# Side-chain substitutions in a minibinder against a START domain-containing protein

The starting design is a 67-residue minibinder that lays two helices and their connecting loop against a START domain-containing protein from Verrucomicrobiota. All structures and outcomes here are computed, and none is measured.

Target sequence: MQQRILHGLMSILLAGCPTAFAAEESISSDDYWKLSAQEKNVVIYSRPRPGSPLKEFKAVGPIDAPPGAVCAVIDDFQNYPKFMPYTTECRLIKRDGDSIVGYQRLSPKVCADRDYTLRVWKKSWPSADGLVFMSHWSPANELGPPEKKGVVRVKLCEGKWLLEPDGATKTRATYSIYTDSGGFIPSFIANRISLTGITKLFAAVRKQVKDPRYAVSMPGGPGGIGIPANRGNRLEADTTNEKSKKPE

Starting design: PDNSPEGIAERARLKAISRRILAAAREMFREDRADDARDPDDDEETFAEDREFDRQLGAYAPEIERM

Structure prediction before any mutation:
Amino acid sequence: MQQRILHGLMSILLAGCPTAFAAEESISSDDYWKLSAQEKNVVIYSRPRPGSPLKEFKAVGPIDAPPGAVCAVIDDFQNYPKFMPYTTECRLIKRDGDSIVGYQRLSPKVCADRDYTLRVWKKSWPSADGLVFMSHWSPANELGPPEKKGVVRVKLCEGKWLLEPDGATKTRATYSIYTDSGGFIPSFIANRISLTGITKLFAAVRKQVKDPRYAVSMPGGPGGIGIPANRGNRLEADTTNEKSKKPE
Amino acid sequence: PDNSPEGIAERARLKAISRRILAAAREMFREDRADDARDPDDDEETFAEDREFDRQLGAYAPEIERM
């Protein structure tokens, strides 16, 4: 019944493949997207999921950078505490074939800290205007650290980023999330927190992508982020390189 | 309502949590509105949702105190 999406959960990096398979039954999904907000150049929709009182959110907005640069920002897990809303900890647990496993802890203002571990899959494919990137994720808490007293362990967190070229220099970004952050918050507050959190997420990515470090990440660049895990080439062992720097 | 010492303490705890949530939600809404140099293209449905949320915040405060 009540939608209990907390805005601290919208900034995690990605996961979704096995439950994205459930979204493959999605005839009813596309038929039920309702406009929920439009502001700051982001359009946000919501829909119920069959058999669940929880709502899924989908947000679409432009980002003034090529998809590869945006993908590099979204993949920059070690720096999330520096730029993603409410994120106090974000680290790679392991790389695992076509996927990665990451842990995140959030300290939202409205409620207790949340944490979770996600498995993330990435893929890309060509389009008329360049590569399209997708990241999707699902829960993988059994692969992460044990629950901590005073921190709410999130058990449902599925979502995706879809990054489509919009000309040579811009991205049409789509973010979706289906999550139950737990806790006891009136549904009208939880719903508003979700809308605010998605807006802050887009703002954070839009700001971060302007850093020149992301400008070298795309197609034709040696060792940069190219076609994700589906190519057989995995990302560089970025965790080892990033460990030489303080997280923001 | 449970009027044992344990029930009274639990209601007091839930009220305190609810007051903190309400205060944080009001601050979040205020910050959003203050930051919102409203895009002329924002639609009427978005403004209606802002008005409804404000009404719901106002109704929630006395609900907490009646717990």

The binder's first helix sets I21, A25 and M28 against a target helix that carries F188, I189, R192 and I193. Its second helix brings F53, L57 and Y60 around target F188, while binder D50 forms a salt bridge with R192. The connecting loop and its neighbours meet a target strand at S36 to E39.

## Round 1: Q56E

Q56E leaves predicted binding about the same. Glutamine and glutamate both rest against target F188, so this contact seems to tolerate a negative charge. The starting design remains the running best.

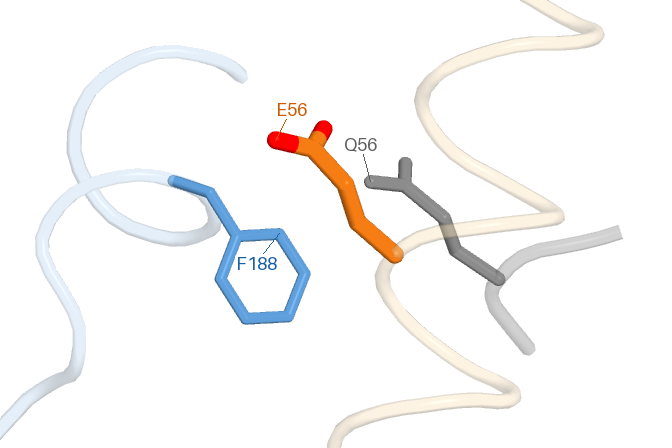
Q56E is shown beside target F188, with the old side chain gray, the new one orange and the target's residues blue. In every panel, a dashed line is a polar contact in that particular model; the description keeps to bonds found in a majority of the models.

## Round 2: E49M

E49M makes no clear difference by the score and is not kept. Methionine on the second helix meets target S36 as glutamate does, suggesting that this contact does not need a carboxylate.

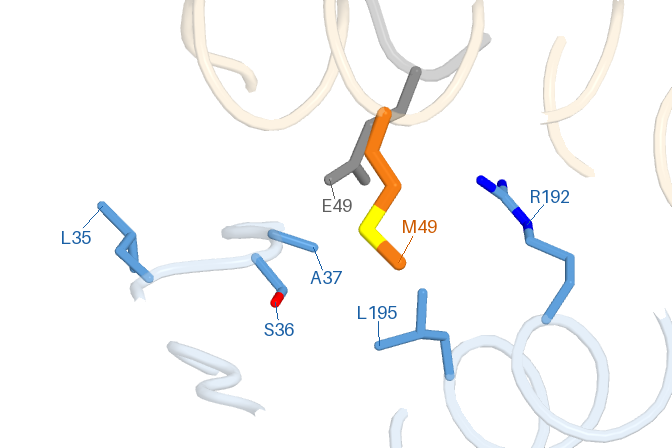
E49M is shown with target L35, S36, A37, R192 and L195.

## Round 3: Y60T

Y60T is predicted to impair binding severely. Tyrosine covers target P186, F188 and I189, whereas the threonine variant cannot be placed reliably on the target. A short, branched side chain probably cannot span this hydrophobic patch.

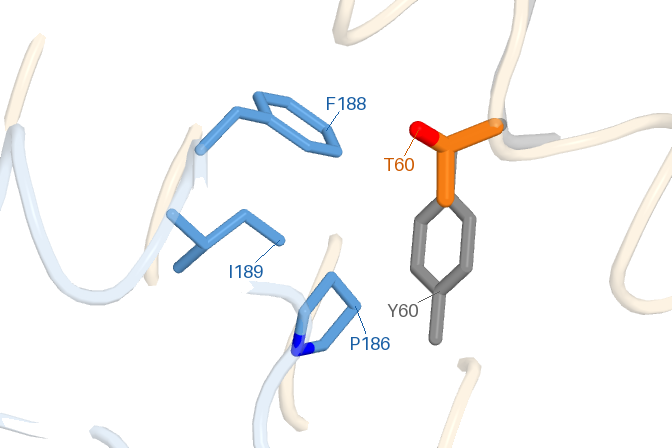
The Y60T variant is laid onto the earlier design's pose, beside target P186, F188 and I189.

## Round 4: A24Q+D41T

A24Q+D41T is about level with the running best and is not kept. Glutamine on the first helix retains alanine's contact with target V110 and adds a hydrogen bond to the C111 backbone. In the binder's loop, position 41 trades a glancing contact with target Q38 for a hydrogen bond to the K40 backbone. The new bonds may only repay the cost of displacing water.

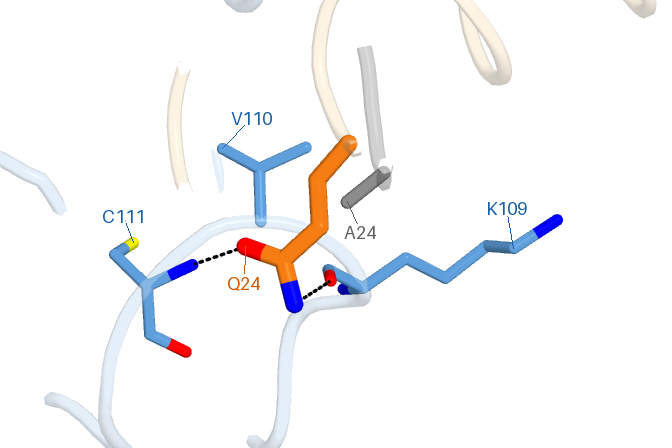
A24Q is shown with target K109, V110 and C111.

## Round 5: Y60F

Y60F is expected neither to help nor to hurt, so tyrosine stays. Phenylalanine covers the same target residues, P186, F188 and I189, and elsewhere binder R33 gains a salt bridge with target E39. Set beside Y60T, this suggests that the ring matters and the hydroxyl is dispensable.

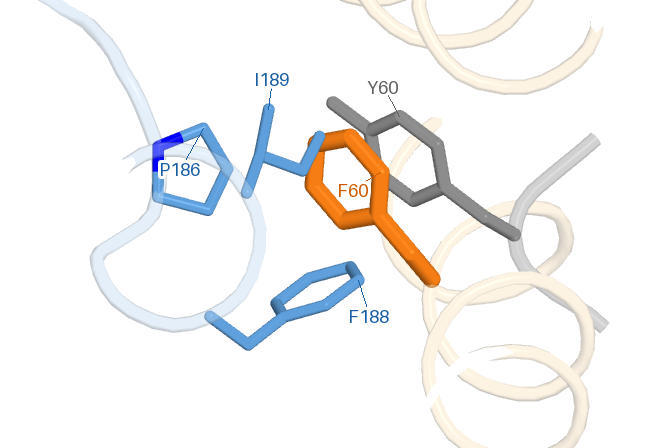
Y60F is shown against target P186, F188 and I189.

## Round 6: D36H+D42A

D36H+D42A is a better predicted binder and becomes the running best. Binder D36 holds a negative charge close to target E39, whereas histidine lies against that glutamate and hydrogen-bonds to it. Binder D42 also contacts E39, while alanine only grazes Q38 and E39.

Relief of charge repulsion is a plausible reason, though neither substitution is tested alone. Any relief is partial, since binder D39 now contacts target K40 and brings its own charge near E39. Binder E49 also leaves target S36.

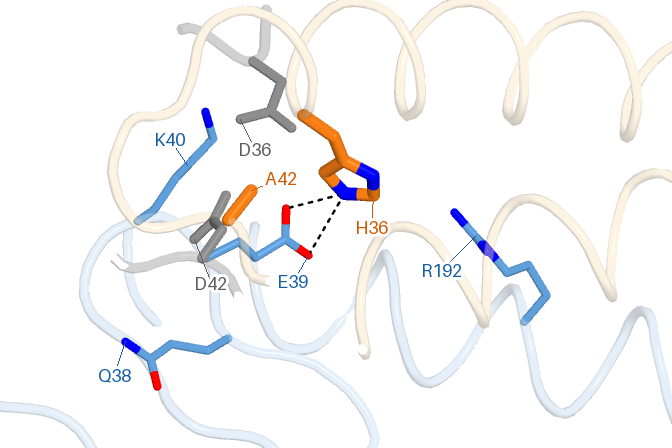
D36H+D42A is shown with target Q38, E39, K40 and R192.

## Round 7: A24Y+D39N

A24Y+D39N is far inferior by the score. Tyrosine reaches target I193 as well as V110, but asparagine gives up the loop aspartate's contacts with target E39 and K40, including a backbone hydrogen bond. The binder shifts, and its H36 and D41 lose their packing against E39, although its D35 gains a salt bridge with target K200. The bulky ring, the loosened loop or both could be responsible.

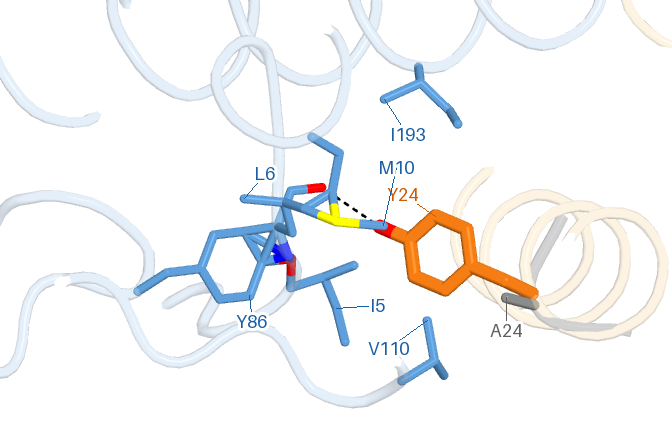
A24Y is shown with the old binder laid onto the new pose, among target I5, L6, M10, Y86, V110 and I193.

## Round 8: T46N

T46N is expected to hurt binding. Threonine, early in the second helix, sits against target A37 and hydrogen-bonds to the Q38 backbone, while asparagine only skims that strand. Binder D43 also loses its hold on Q38, and binder H36 its packing against E39, so threonine may help seat this whole region.

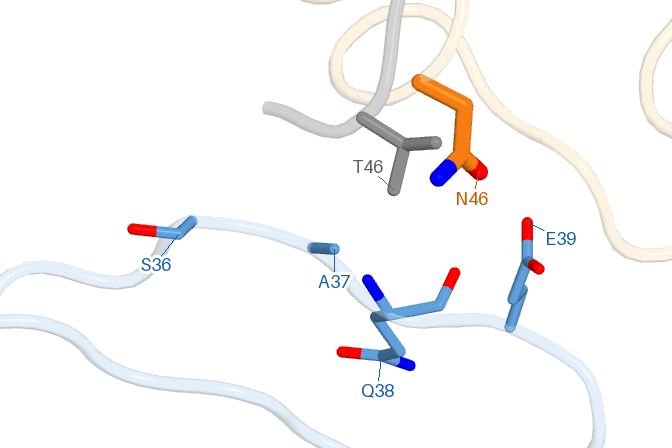
T46N is shown beside target S36, A37, Q38 and E39.

## Round 9: E49D+Q56I

E49D+Q56I gives a much poorer predicted binder. In the running best, E49 reaches target L195, but the shorter aspartate finds no lasting partner. Isoleucine keeps glutamine's contact with target F188. The binder moves, and its loop loses contacts with target E39 and K40. Both new residues favor helices less than those they replace, which may contribute, but their effects cannot be separated.

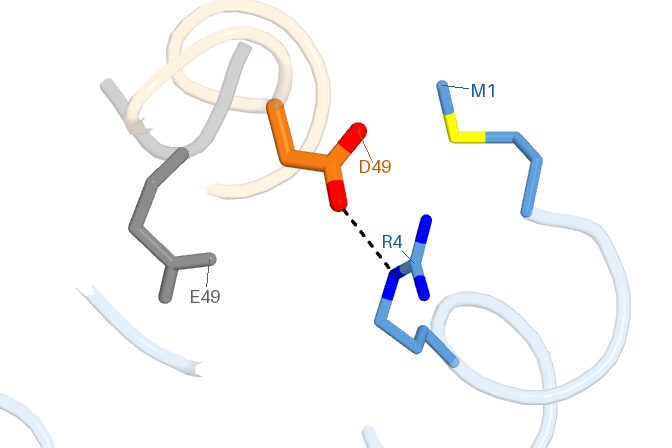
E49D is shown with the old binder laid onto the new pose, near target M1 and R4.

## Round 10: F29L

F29L is predicted to improve binding and joins D36H+D42A in the running best. Phenylalanine on the first helix leans on target R192, which leucine scarcely reaches, and binder L57 gains a contact with target I189. The smaller side chain may let the helices settle more snugly on the hydrophobic patch.

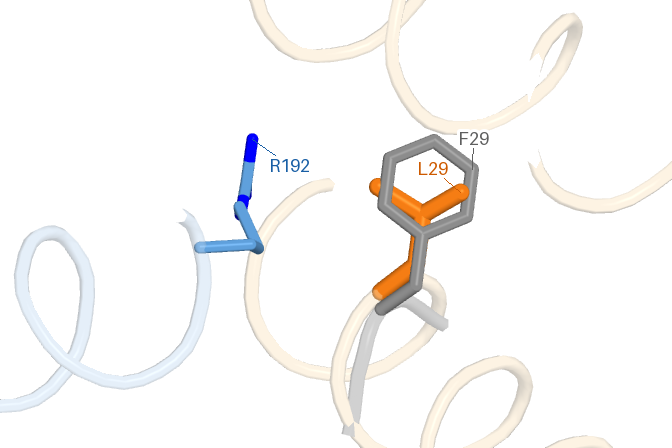
F29L is shown beside target R192.

## Round 11: A24L

A24L is inferior to the new running best by the score. Alanine and leucine both touch target V110, so the contacts do not explain the loss.

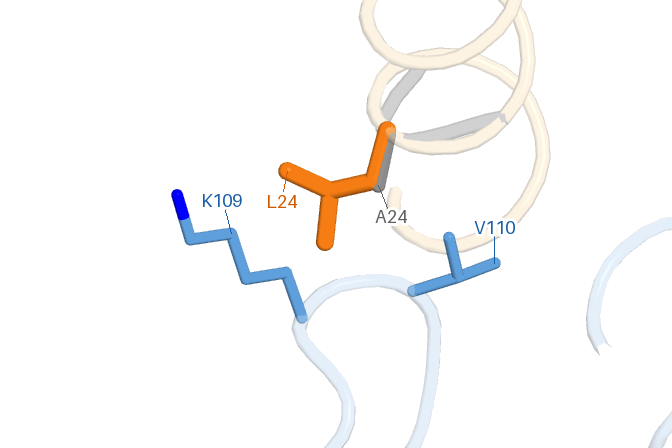
A24L is shown with target K109 and V110.

## Round 12: A25Y

A25Y is expected to hurt binding badly. Alanine sits directly against target I189, while tyrosine spreads to V110 and I193 as well, and the binder is displaced. Binder I21 slides from I189 to I185, and binder M28 loses R192 and I193. New salt bridges to target K109 and K200 do not compensate. The ring is probably too large for this close approach.

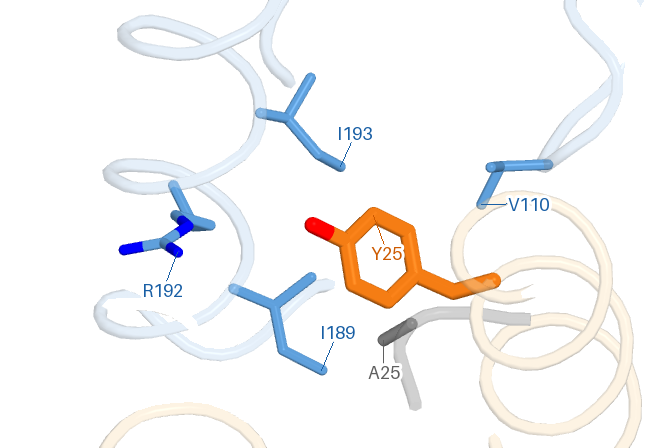
A25Y is shown among target V110, I189, R192 and I193.

## Round 13: E45K

E45K yields a poorer predicted binder. Either side chain contacts target L35, but with lysine the neighbouring binder T46 loses its contact with A37. Reversing the charge may unsettle the start of the second helix, where acidic residues are generally favorable.

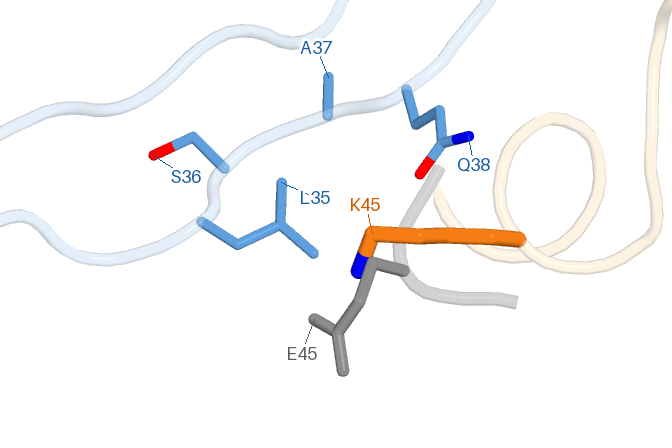
E45K is shown with target L35, S36, A37 and Q38.

## Round 14: D50E

D50E is predicted to impair binding. Aspartate's salt bridge with target R192 gives way to a marginal contact. Binder D35 also loses its salt bridge with target K40, and binder E49 leaves L195. Since the charge is unchanged, the extra length probably misplaces the carboxylate.

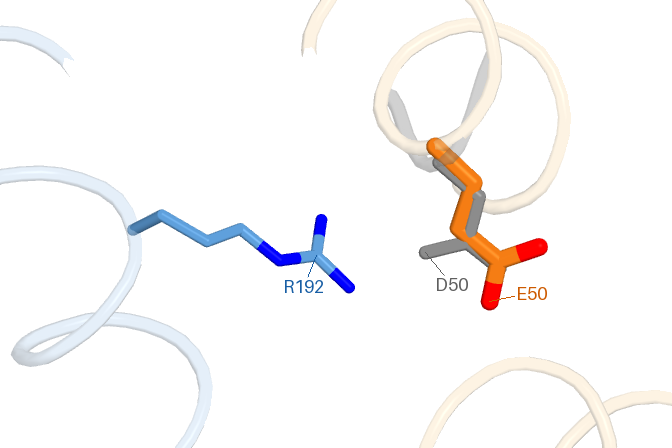
D50E is shown beside target R192.

## Round 15: F53K+L57Y

By the score, F53K+L57Y is greatly inferior. Both original residues cover target F188 and I189, and F53 also lies along R192. The variant has no dependable modelled placement. A charge on the hydrophobic patch or crowding by tyrosine could each account for this.

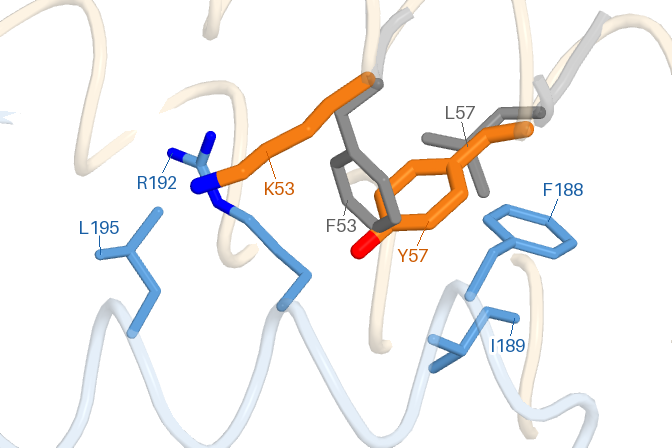
F53K+L57Y is shown with target F188, I189, R192 and L195.

## Round 16: T46H

T46H makes a poorer predicted binder. Histidine keeps the hydrogen bond to the target Q38 backbone but lies against E39 instead of A37. Binder H36 loses its packing against E39, as binder D32 does against T196. Together with T46N, this suggests that threonine's compact fit matters beyond its hydrogen bond.

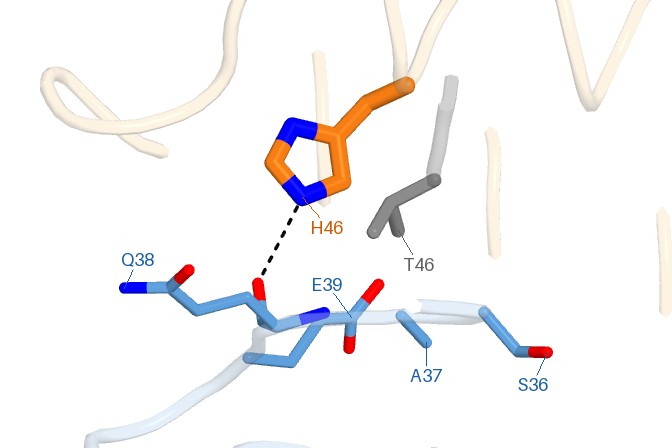
T46H is shown beside target S36, A37, Q38 and E39.

## Round 17: E49R

E49R is expected to hurt binding. Arginine contacts target A37 in place of L195. Binder M28 loses target R192, and binder D39 and D41 lose their packing against target E39. The long, positive side chain may disturb the fit across both the target's helix and its strand.

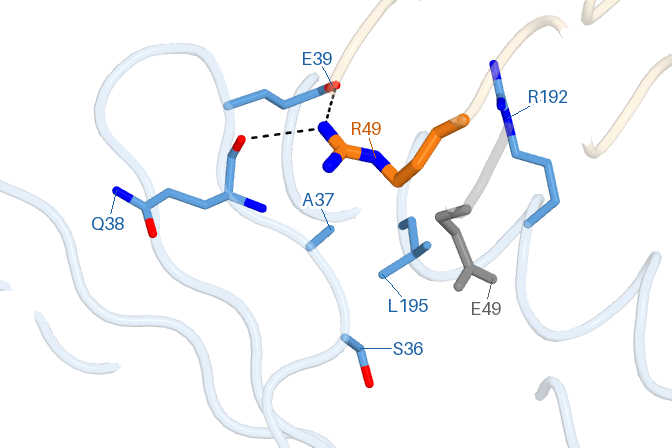
E49R is shown with target S36 to E39, R192 and L195.

## The final design: F29L+D36H+D42A

The best design overall carries F29L+D36H+D42A. It is a far better predicted binder than the start, and its interface is modelled with confidence.

Final design: PDNSPEGIAERARLKAISRRILAAAREMLREDRADHARDPDADEETFAEDREFDRQLGAYAPEIERM

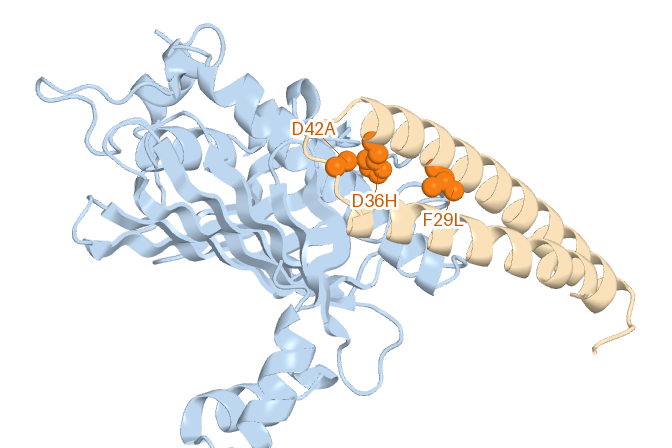
The whole final complex is shown with the target pale blue, the binder pale orange and the side chains of F29L+D36H+D42A as orange spheres.

## What this target wants from a binder

The predictions favor hydrophobic cover for target P186, F188, I189 and I193, supplied by binder I21, A25, M28, F53, L57 and Y60. Position 60 accepts tyrosine or phenylalanine, position 25 appears to need a small side chain, and leucine is preferred to phenylalanine at 29. No variant tried at position 24, facing target V110, improves on alanine.

Around that core, they favor closely fitted polar residues: binder D50 for target R192, T46 for target A37 and the Q38 backbone, and H36 together with A42 in place of aspartates near target E39. Methionine at binder position 49 and glutamate at 56 are tolerated in the starting design without gain.

They disfavor tyrosine at binder position 25, threonine at 60, a longer acid at 50, replacement of T46 by asparagine or histidine, and the positive residues tried at 45 and 49. The pairs A24Y+D39N, E49D+Q56I and F53K+L57Y are also best avoided, since each shifts the modelled binder or leaves its placement uncertain, at a large predicted cost.